A binder for this site on a transcriptional regulator from Yersinia enterocolitica has a mixed chemical problem to solve. The surface is largely helical, and its leucines, valines and methionines lie among charged and polar side chains, which are costly to bury without a partner. The starting binder is a 122-residue nanobody.

Target sequence: MKLKKYLSSMPRGTSKKLAQQLGISPSHLSQWVTNKTTISPARCIEIEVLTDGVVTRADLRPNDWNSIWPDYQCNELNEMLEKGEV

Starting nanobody: QVQLQESGGGLVQAGGSLRLSCAASGTPGIIFREGWYRQAPGKEREFVATIGIFGRTNYADSVKGRFTISRDNAKNTVYLQMNSLKPEDTAVYYCAVYEFIIGGGGLIYQYWGQGTQVTVSS

Predicted complex (target, then binder):
């Protein structure tokens, strides 16, 4: 799911809480949400984890995710949680 | 160091209810997901339910409609409400938390509670 769509589907205050968890300003998060700046690979992983895999690194970097993470599987986080294995 | 305090287990007759609690403290990172797992004697540990920091829940098929996971953010406590209990639900129930550290290279750390026995008699 795209980051903008995810946040618009969530309760009021989710964007503020996400920015707080990431340690960034609301305006910085807004630039990512509106695609005004590229989200670094490290930040993509953090957003994927914090959103329970709903917003994936492939969603955040659609043009180069497979070059950055050639072994990435999009269901990997959910499978880990279901098995209780890290 | 993360500390988990589980409570609420016990003996109950089939059709009854129990509420498990798990309080987490002492984390330097973000607890982004919390969950319940169970292990019956002679079986592998199985997933029961998880809840994310933004409230997204997942349930095992065997407990859907009977169990409800919830969080009280003010108490930093996760609950598992277990209704319509069956003898097959008899197990040790473990709370688990998943910690993530911003800037930590994407690593996820897992912590387990000691477990609480749930026994459902027929």
């Amino acid at each position: 799911m795209k980051l903008k769509k995810y946040l618009s589907s969530m309760p009021r205050g989710t964007s503020k809480k996400l920015a707080q968890q990431l340690g960034i300003s609301p305006s910085h998060l807004s630039q990512w949400v509106t695609n005004k700046t590229t989200i670094s690979p490290a930040r993509c992983i953090e957003i994927e984890v914090l959103t329970d895999g709903v917003v994936t690194r492939a969603d955040l970097r659609p043009n180069d995710w497979n070059s950055i993470w050639p072994d990435y599987q999009c269901n990997e986080l959910n499978e880990m949680l279901e098995k209780g294995e890290v | 160091q993360v500390q988990l305090q589980e409570s609420g287990g016990g003996l109950v007759q089939a059709g009854g209810s129990l509420r498990l609690s798990c309080a987490a403290s002492g984390t330097p990172g973000i607890i982004f997901r919390e969950g319940w797992y169970r292990q019956a004697p002679g079986k592998e540990r199985e997933f029961v339910a998880t809840i994310g920091i933004f409230g997204r829940t997942n349930y095992a098929d065997s407990v859907k409609g009977r169990f409800t996971i919830s969080r009280d953010n003010a108490k930093n406590t996760v609950y598992l409400q277990m209704n319509s209990l069956k003898p097959e639900d008899t197990a040790v129930y473990y709370c688990a938390v998943y910690e993530f550290i911003i800037g930590g290279g994407g690593l996820i750390y897992q912590y387990w509670g000691q477990g609480t026995q749930v026994t459902v008699s027929s």

All structures and outcomes here are model predictions, and experiments might show different effects on binding. Residues are numbered sequentially along each chain, not by an antibody scheme. Every substitution is in the nanobody, and each round is compared with the current lead, the best design up to that point.

Round 1 makes N58R in CDR2 and F100L in CDR3, and predicted affinity is much higher. The nanobody's Asn58 had no steady contact, whereas Arg58 forms a salt bridge with target Glu82. Leu100 keeps the phenylalanine's packing on target Glu46 and Val49 and adds Leu50. Either charge pairing or a better nonpolar fit could contribute, and both substitutions are carried forward.

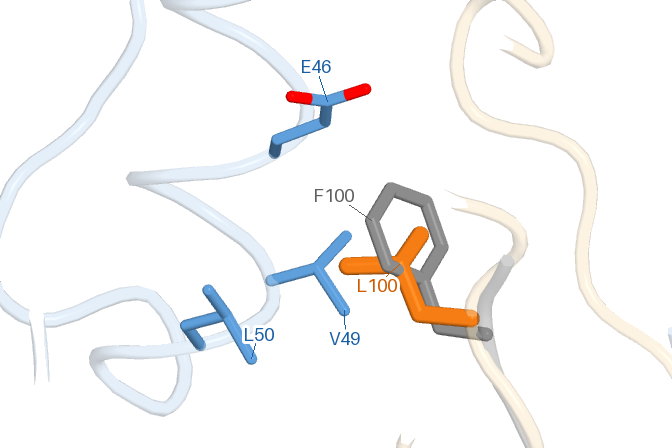
F100L is shown with target Glu46, Val49 and Leu50, with the old side chain gray, the new one orange and target residues blue. Only one of the repeated predictions is pictured each time, with dashes for its possible hydrogen bonds; only those that persist from model to model count as bonds in the text.

Round 2, with F32I in CDR1 and I108R in CDR3, is predicted to bind much more weakly. Ile32 still packs on target Val49. Arg108 retains target Val49 and Val86 but loses Met80. A charge among these nonpolar groups may be costly, as may the loss of the aromatic ring. The lead is unchanged.

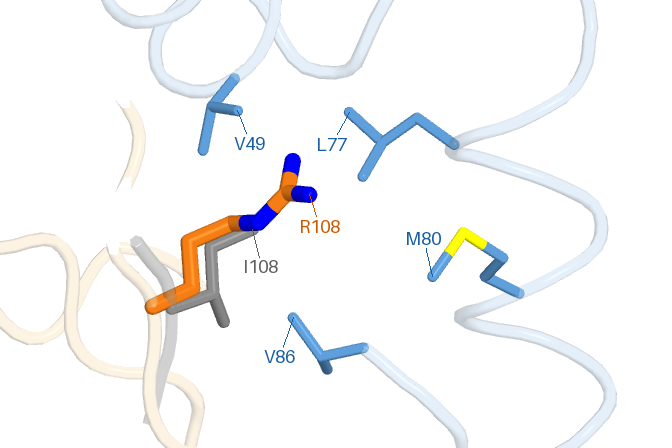
I108R is shown with target Val49, Leu77, Met80 and Val86.

In round 3, R33V, R56H and R58H together are predicted to be severely damaging. The variant cannot be placed reliably on the target, so its contacts are unknown. In the lead, Arg33 and Arg58 form salt bridges with target Asp52 and Glu82, while Arg56 lies against Asp52 and Val54. Valine and mostly neutral histidine probably cannot complement these acids, and the arginines stay.

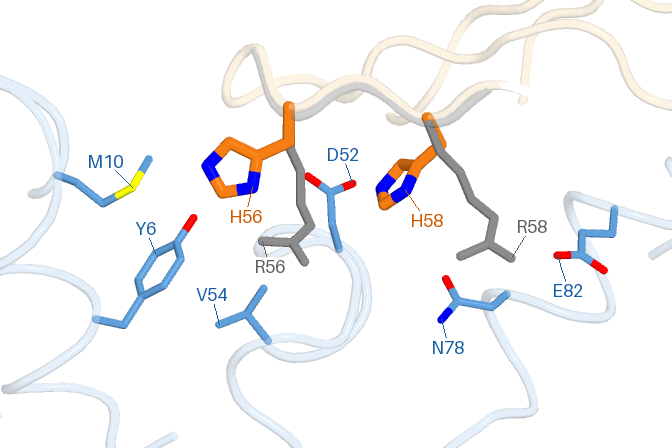
R58H and R56H are shown near target Asp52, Val54, Asn78 and Glu82, with the variant laid onto the earlier design's pose.

Round 4 combines R33K with Y98L, and predicted affinity is lower. Lys33 keeps the positive charge and the packing on target Leu81, yet loses the salt bridge to Asp52, suggesting that arginine's reach or geometry matters. Leu98 retains target Met80 and Leu81 but not Val86. The nanobody's Ile53 also loses its backbone hydrogen bond to target Lys17. Neither substitution is kept.

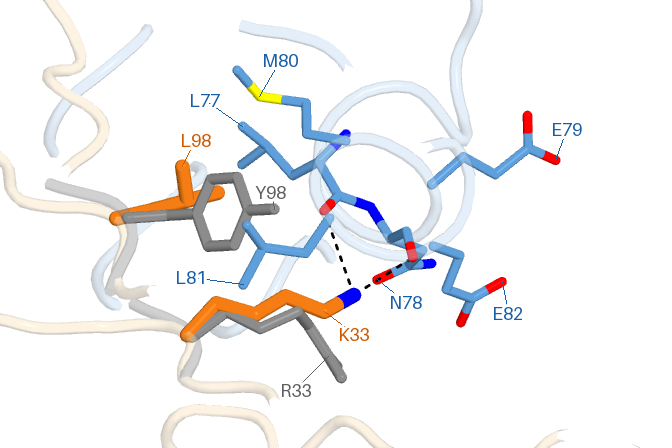
R33K and Y98L are shown near target Asn78, Met80, Leu81 and Glu82, with the old binder laid onto the new pose.

The round 5 pair, R58K and Q110A, is predicted to be tolerated, with about the same affinity. Lys58 preserves the salt bridge to target Glu82, so either cation appears to serve. Ala110 gives up the glutamine's hydrogen bond to the target's Gly84 backbone and only grazes Val86, at no evident net cost. The current lead stands.

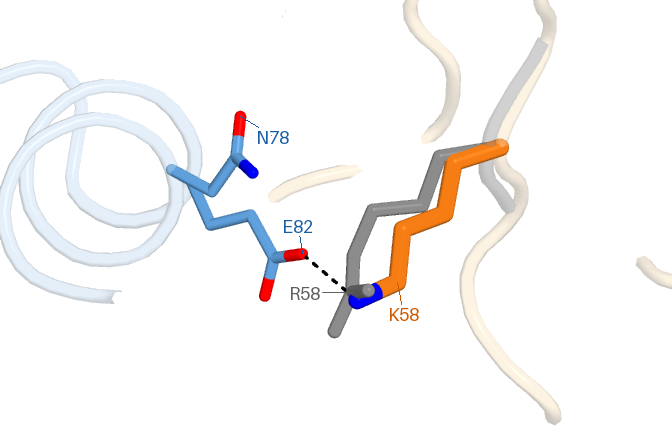
R58K is shown with target Asn78 and Glu82.

Round 6 introduces L100K and G103I, and the variant is predicted to bind far more weakly. Lys100 has no steady contact where leucine packed on target Glu46, Val49 and Leu50, although the nanobody's Ile101 moves onto the latter two. Ile103 loses the glycine's backbone hydrogen bond to Glu46. A charge and a branched side chain may both disturb the seating of CDR3, and they are discarded.

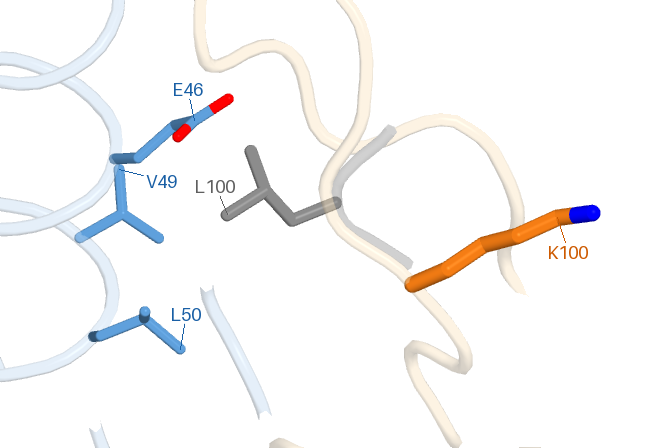
L100K is shown with target Glu46, Val49 and Leu50.

With Y98H, I102V and G106W in round 7, predicted affinity is much lower. His98 keeps target Leu81 but loses Met80 and Val86, and the shorter Val102 only brushes Leu22 and Glu46, where isoleucine packed. Trp106 gains packing on target Ile45, apparently too little to compensate. None is retained.

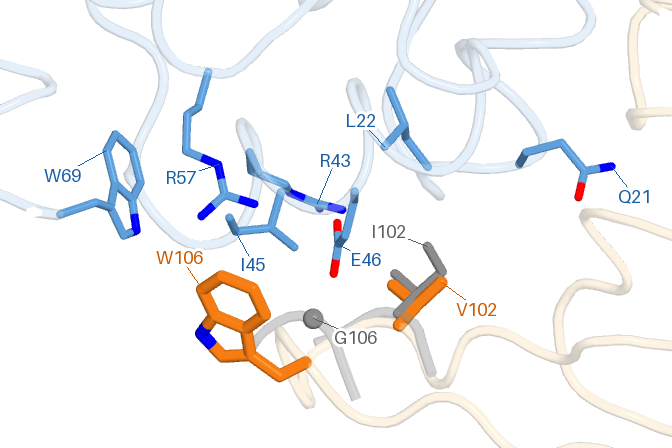
I102V and G106W are shown near target Gln21, Leu22, Arg43, Ile45 and Glu46.

Round 8 applies I30D, R58S and Y98F, a combination predicted to be damaging. Asp30 makes only marginal contact with target Gln21, where isoleucine packed, and Ser58 loses the salt bridge to Glu82. Phe98 holds target Met80 and Leu81 but not Val86. The three effects cannot be separated, and the lead remains.

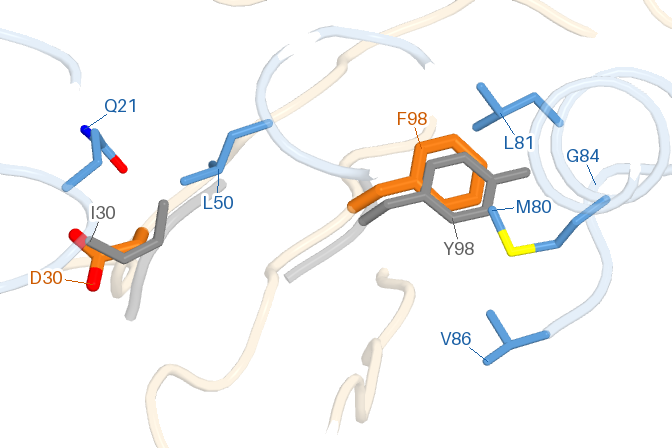
Y98F and I30D are shown near target Gln21, Met80, Leu81 and Val86.

Round 9 places I30F and F32I in CDR1 and is predicted to bind much more weakly. Phe30 still packs on target Gln21, and Ile32 keeps Val49 and adds Leu50, so the contacts do not explain the decline. F32I is shared with round 2, which points toward a preference for the ring without isolating it. Both substitutions are dropped.

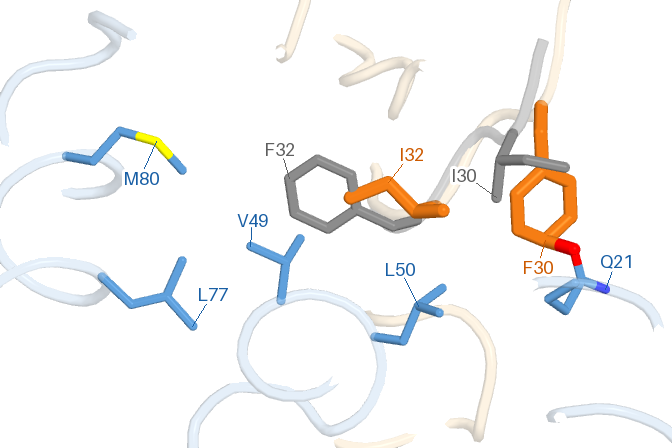
F32I and I30F are shown near target Gln21, Val49, Leu50 and Leu77.

In round 10, I53L with Y98F is predicted to be advantageous. Leu53 keeps the backbone hydrogen bond to target Lys17 and the packing on Gln21, and now packs on Lys17 too, perhaps through a better-matched shape. Phe98 retains target Leu81 and Val86 while losing Met80, and the nanobody's Arg33 gains a hydrogen bond to target Asn78. This variant becomes the current lead, suggesting that the decline in round 8 owed more to I30D or R58S than to Y98F.

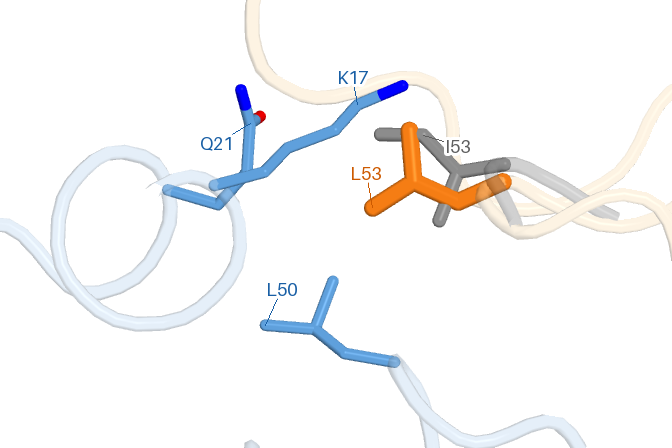
I53L is shown with target Lys17, Gln21 and Leu50.

Round 11 adds I30V, I108L and Y109R, and predicted affinity is higher. Val30 maintains the packing on target Gln21. Leu108 rests on target Val49 where isoleucine met Val86, and the nanobody's Gln110 gains a hydrogen bond to the Val86 backbone. Position 109 has no steady contact before or after, so any effect there is presumably indirect. All three are carried forward.

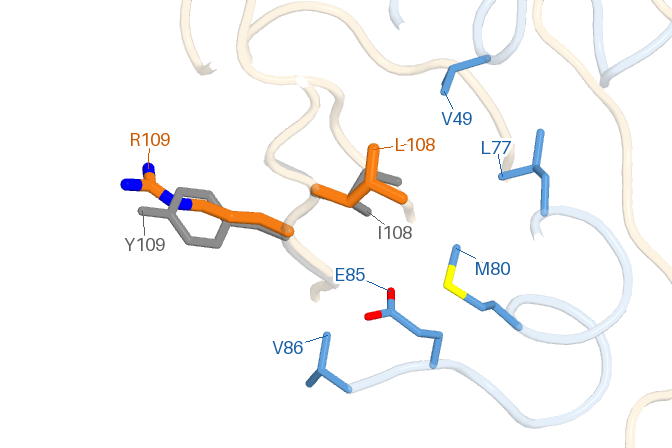
I108L and Y109R are shown near target Val49, Met80, Glu85 and Val86.

For round 12, L100Q and L108A, binding is predicted to be far weaker. Gln100 keeps target Glu46 and Leu50 but loses Val49, and Ala108 also leaves Val49, touching Val86 instead. New hydrogen bonds from the CDR3 backbone to target Glu46 do not appear to offset the lost nonpolar cover. Both leucines stay.

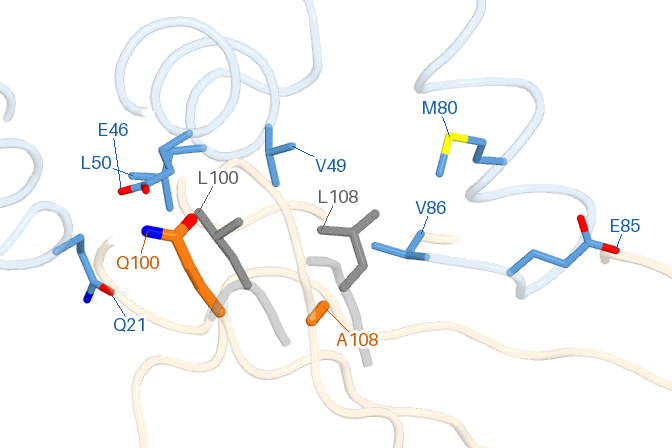
L100Q and L108A are shown near target Glu46, Val49, Leu50 and Val86.

Round 13 brings G103N and G105T, which are predicted to be tolerated, leaving affinity roughly level. Asn103 preserves the hydrogen bond to target Glu46, a backbone interaction that evidently does not require glycine. Position 105 stays peripheral, skimming target Ala42 instead of Ile45. The lead is not replaced.

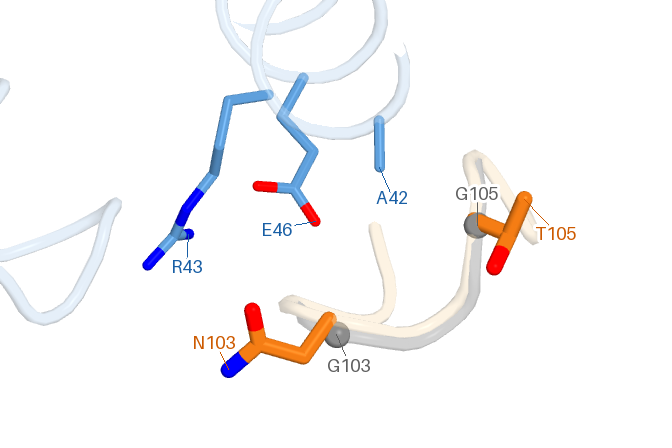
G103N and G105T are shown with target Ala42, Arg43 and Glu46.

Round 14 restores two isoleucines through V30I and L108I, and the variant is predicted to bind more weakly. Ile30 still meets target Gln21, but Ile108 shifts from Val49 back to Val86, and the nanobody's Gln110 loses its hydrogen bond to the Val86 backbone. Because Arg109 is still present, Val30, Leu108 or both probably contributed to the gain in round 11. They remain in the lead.

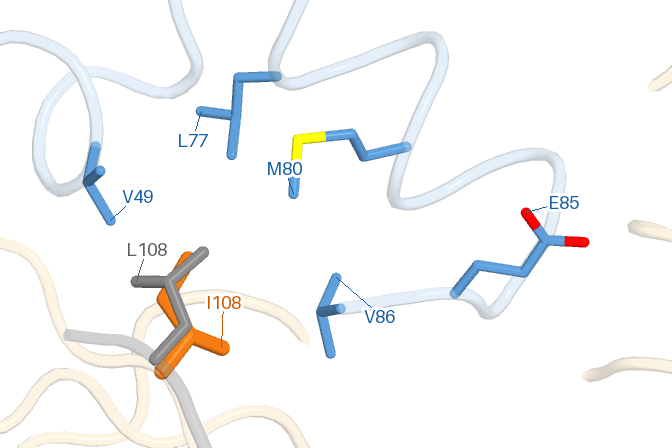
L108I is shown with target Val49, Leu77, Met80 and Val86.

The round 15 substitutions, F98L, G103L and G106L, are predicted to be strongly damaging. Leu98 still packs on target Leu81, and Leu106 gains Ile45, Val49 and Met80. Leu103, however, loses the backbone hydrogen bond to target Glu46, as isoleucine did in round 6. Bulky nonpolar residues may distort this glycine-rich loop, and the set is not adopted.

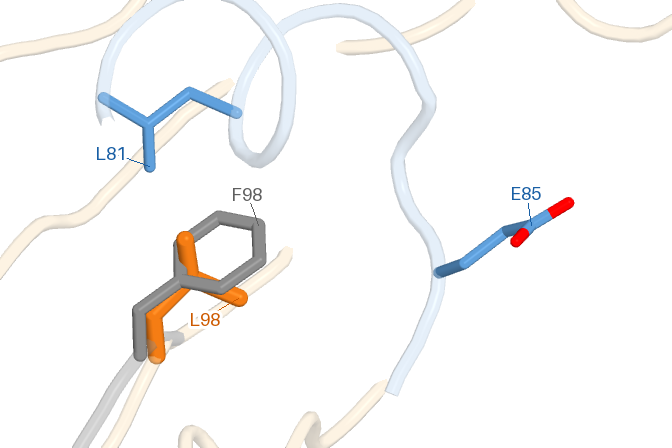
F98L is shown with target Leu81 and Glu85.

Round 16 makes G52K, R58H and G104H, and predicted affinity is much lower. The nanobody's Lys52 gains a salt bridge to the target's Asp52, but nanobody Arg56 loses its packing on Asp52 and Val54, possibly through crowding. His58 loses the salt bridge to target Glu82 and the packing on Asn78, while His104, like the glycine, scarcely reaches Glu46. The current lead holds.

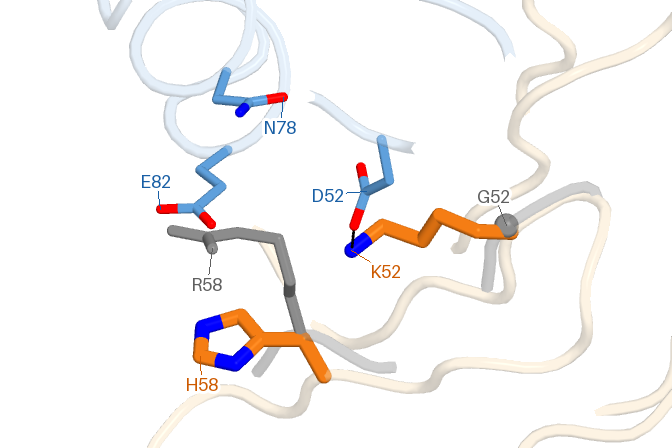
R58H and G52K are shown with target Asp52, Asn78 and Glu82.

Round 17, with L100A and I101F, is predicted to bind more weakly. Ala100 only grazes target Val49, giving up the leucine's packing on Glu46, Val49 and Leu50. Phe101 remains as marginal to target Glu46 as isoleucine was, so lost bulk at position 100 is the likelier cause. Neither is kept.

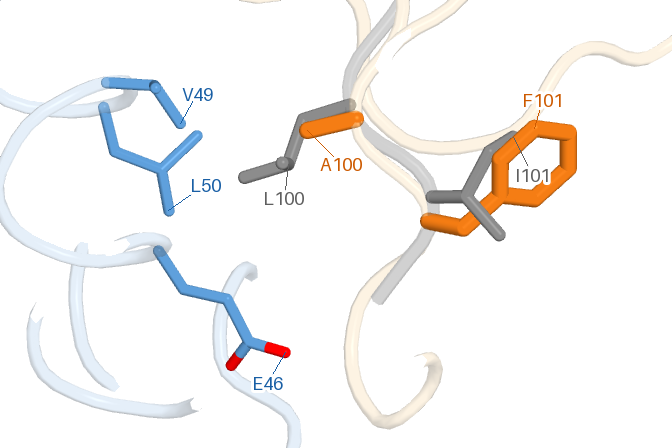
L100A and I101F are shown with target Glu46, Val49 and Leu50.

The best design overall comes from round 11 and carries I30V, I53L, N58R, Y98F, F100L, I108L and Y109R. Its interface is modelled with confidence, and it is predicted to bind much more tightly than the starting nanobody.

Final nanobody: QVQLQESGGGLVQAGGSLRLSCAASGTPGVIFREGWYRQAPGKEREFVATIGLFGRTRYADSVKGRFTISRDNAKNTVYLQMNSLKPEDTAVYYCAVFELIIGGGGLLRQYWGQGTQVTVSS

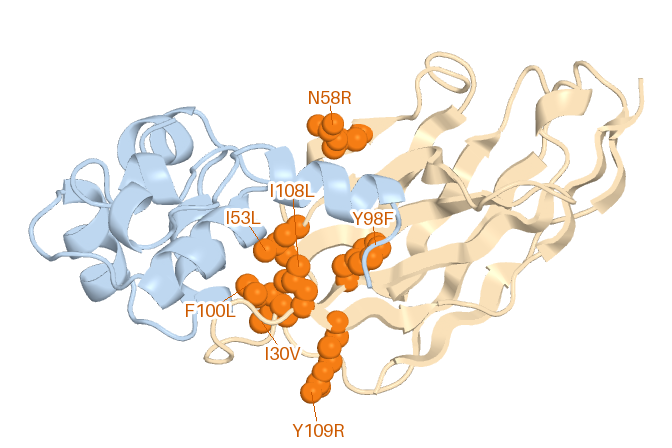
The whole final complex is shown with the target pale blue, the binder pale orange and side chains that differ from the start as orange spheres.

The predictions favor nonpolar cover of the target's Val49, Leu50 and Leu81, flanked by cations for its acids, although no substitution was tested alone. On the nanobody, this means leucines at 100 and 108, phenylalanines at 32 and 98, arginine at 33 for target Asp52, and arginine or lysine at 58 for target Glu82, with Arg56 kept beside Asp52. Nanobody Val30, Leu53, Ile102 and the unvaried Phe54 cover the region around target Lys17, Gln21 and Leu22. Position 103 appears to need a residue, such as glycine or asparagine, that preserves its backbone hydrogen bond to target Glu46.

The predictions disfavor charged, polar or very small replacements for the two CDR3 leucines, loss of the salt bridges, and bulky nonpolar residues at 103 or 106. Added contacts do not appear to pay when they come at the expense of established ones.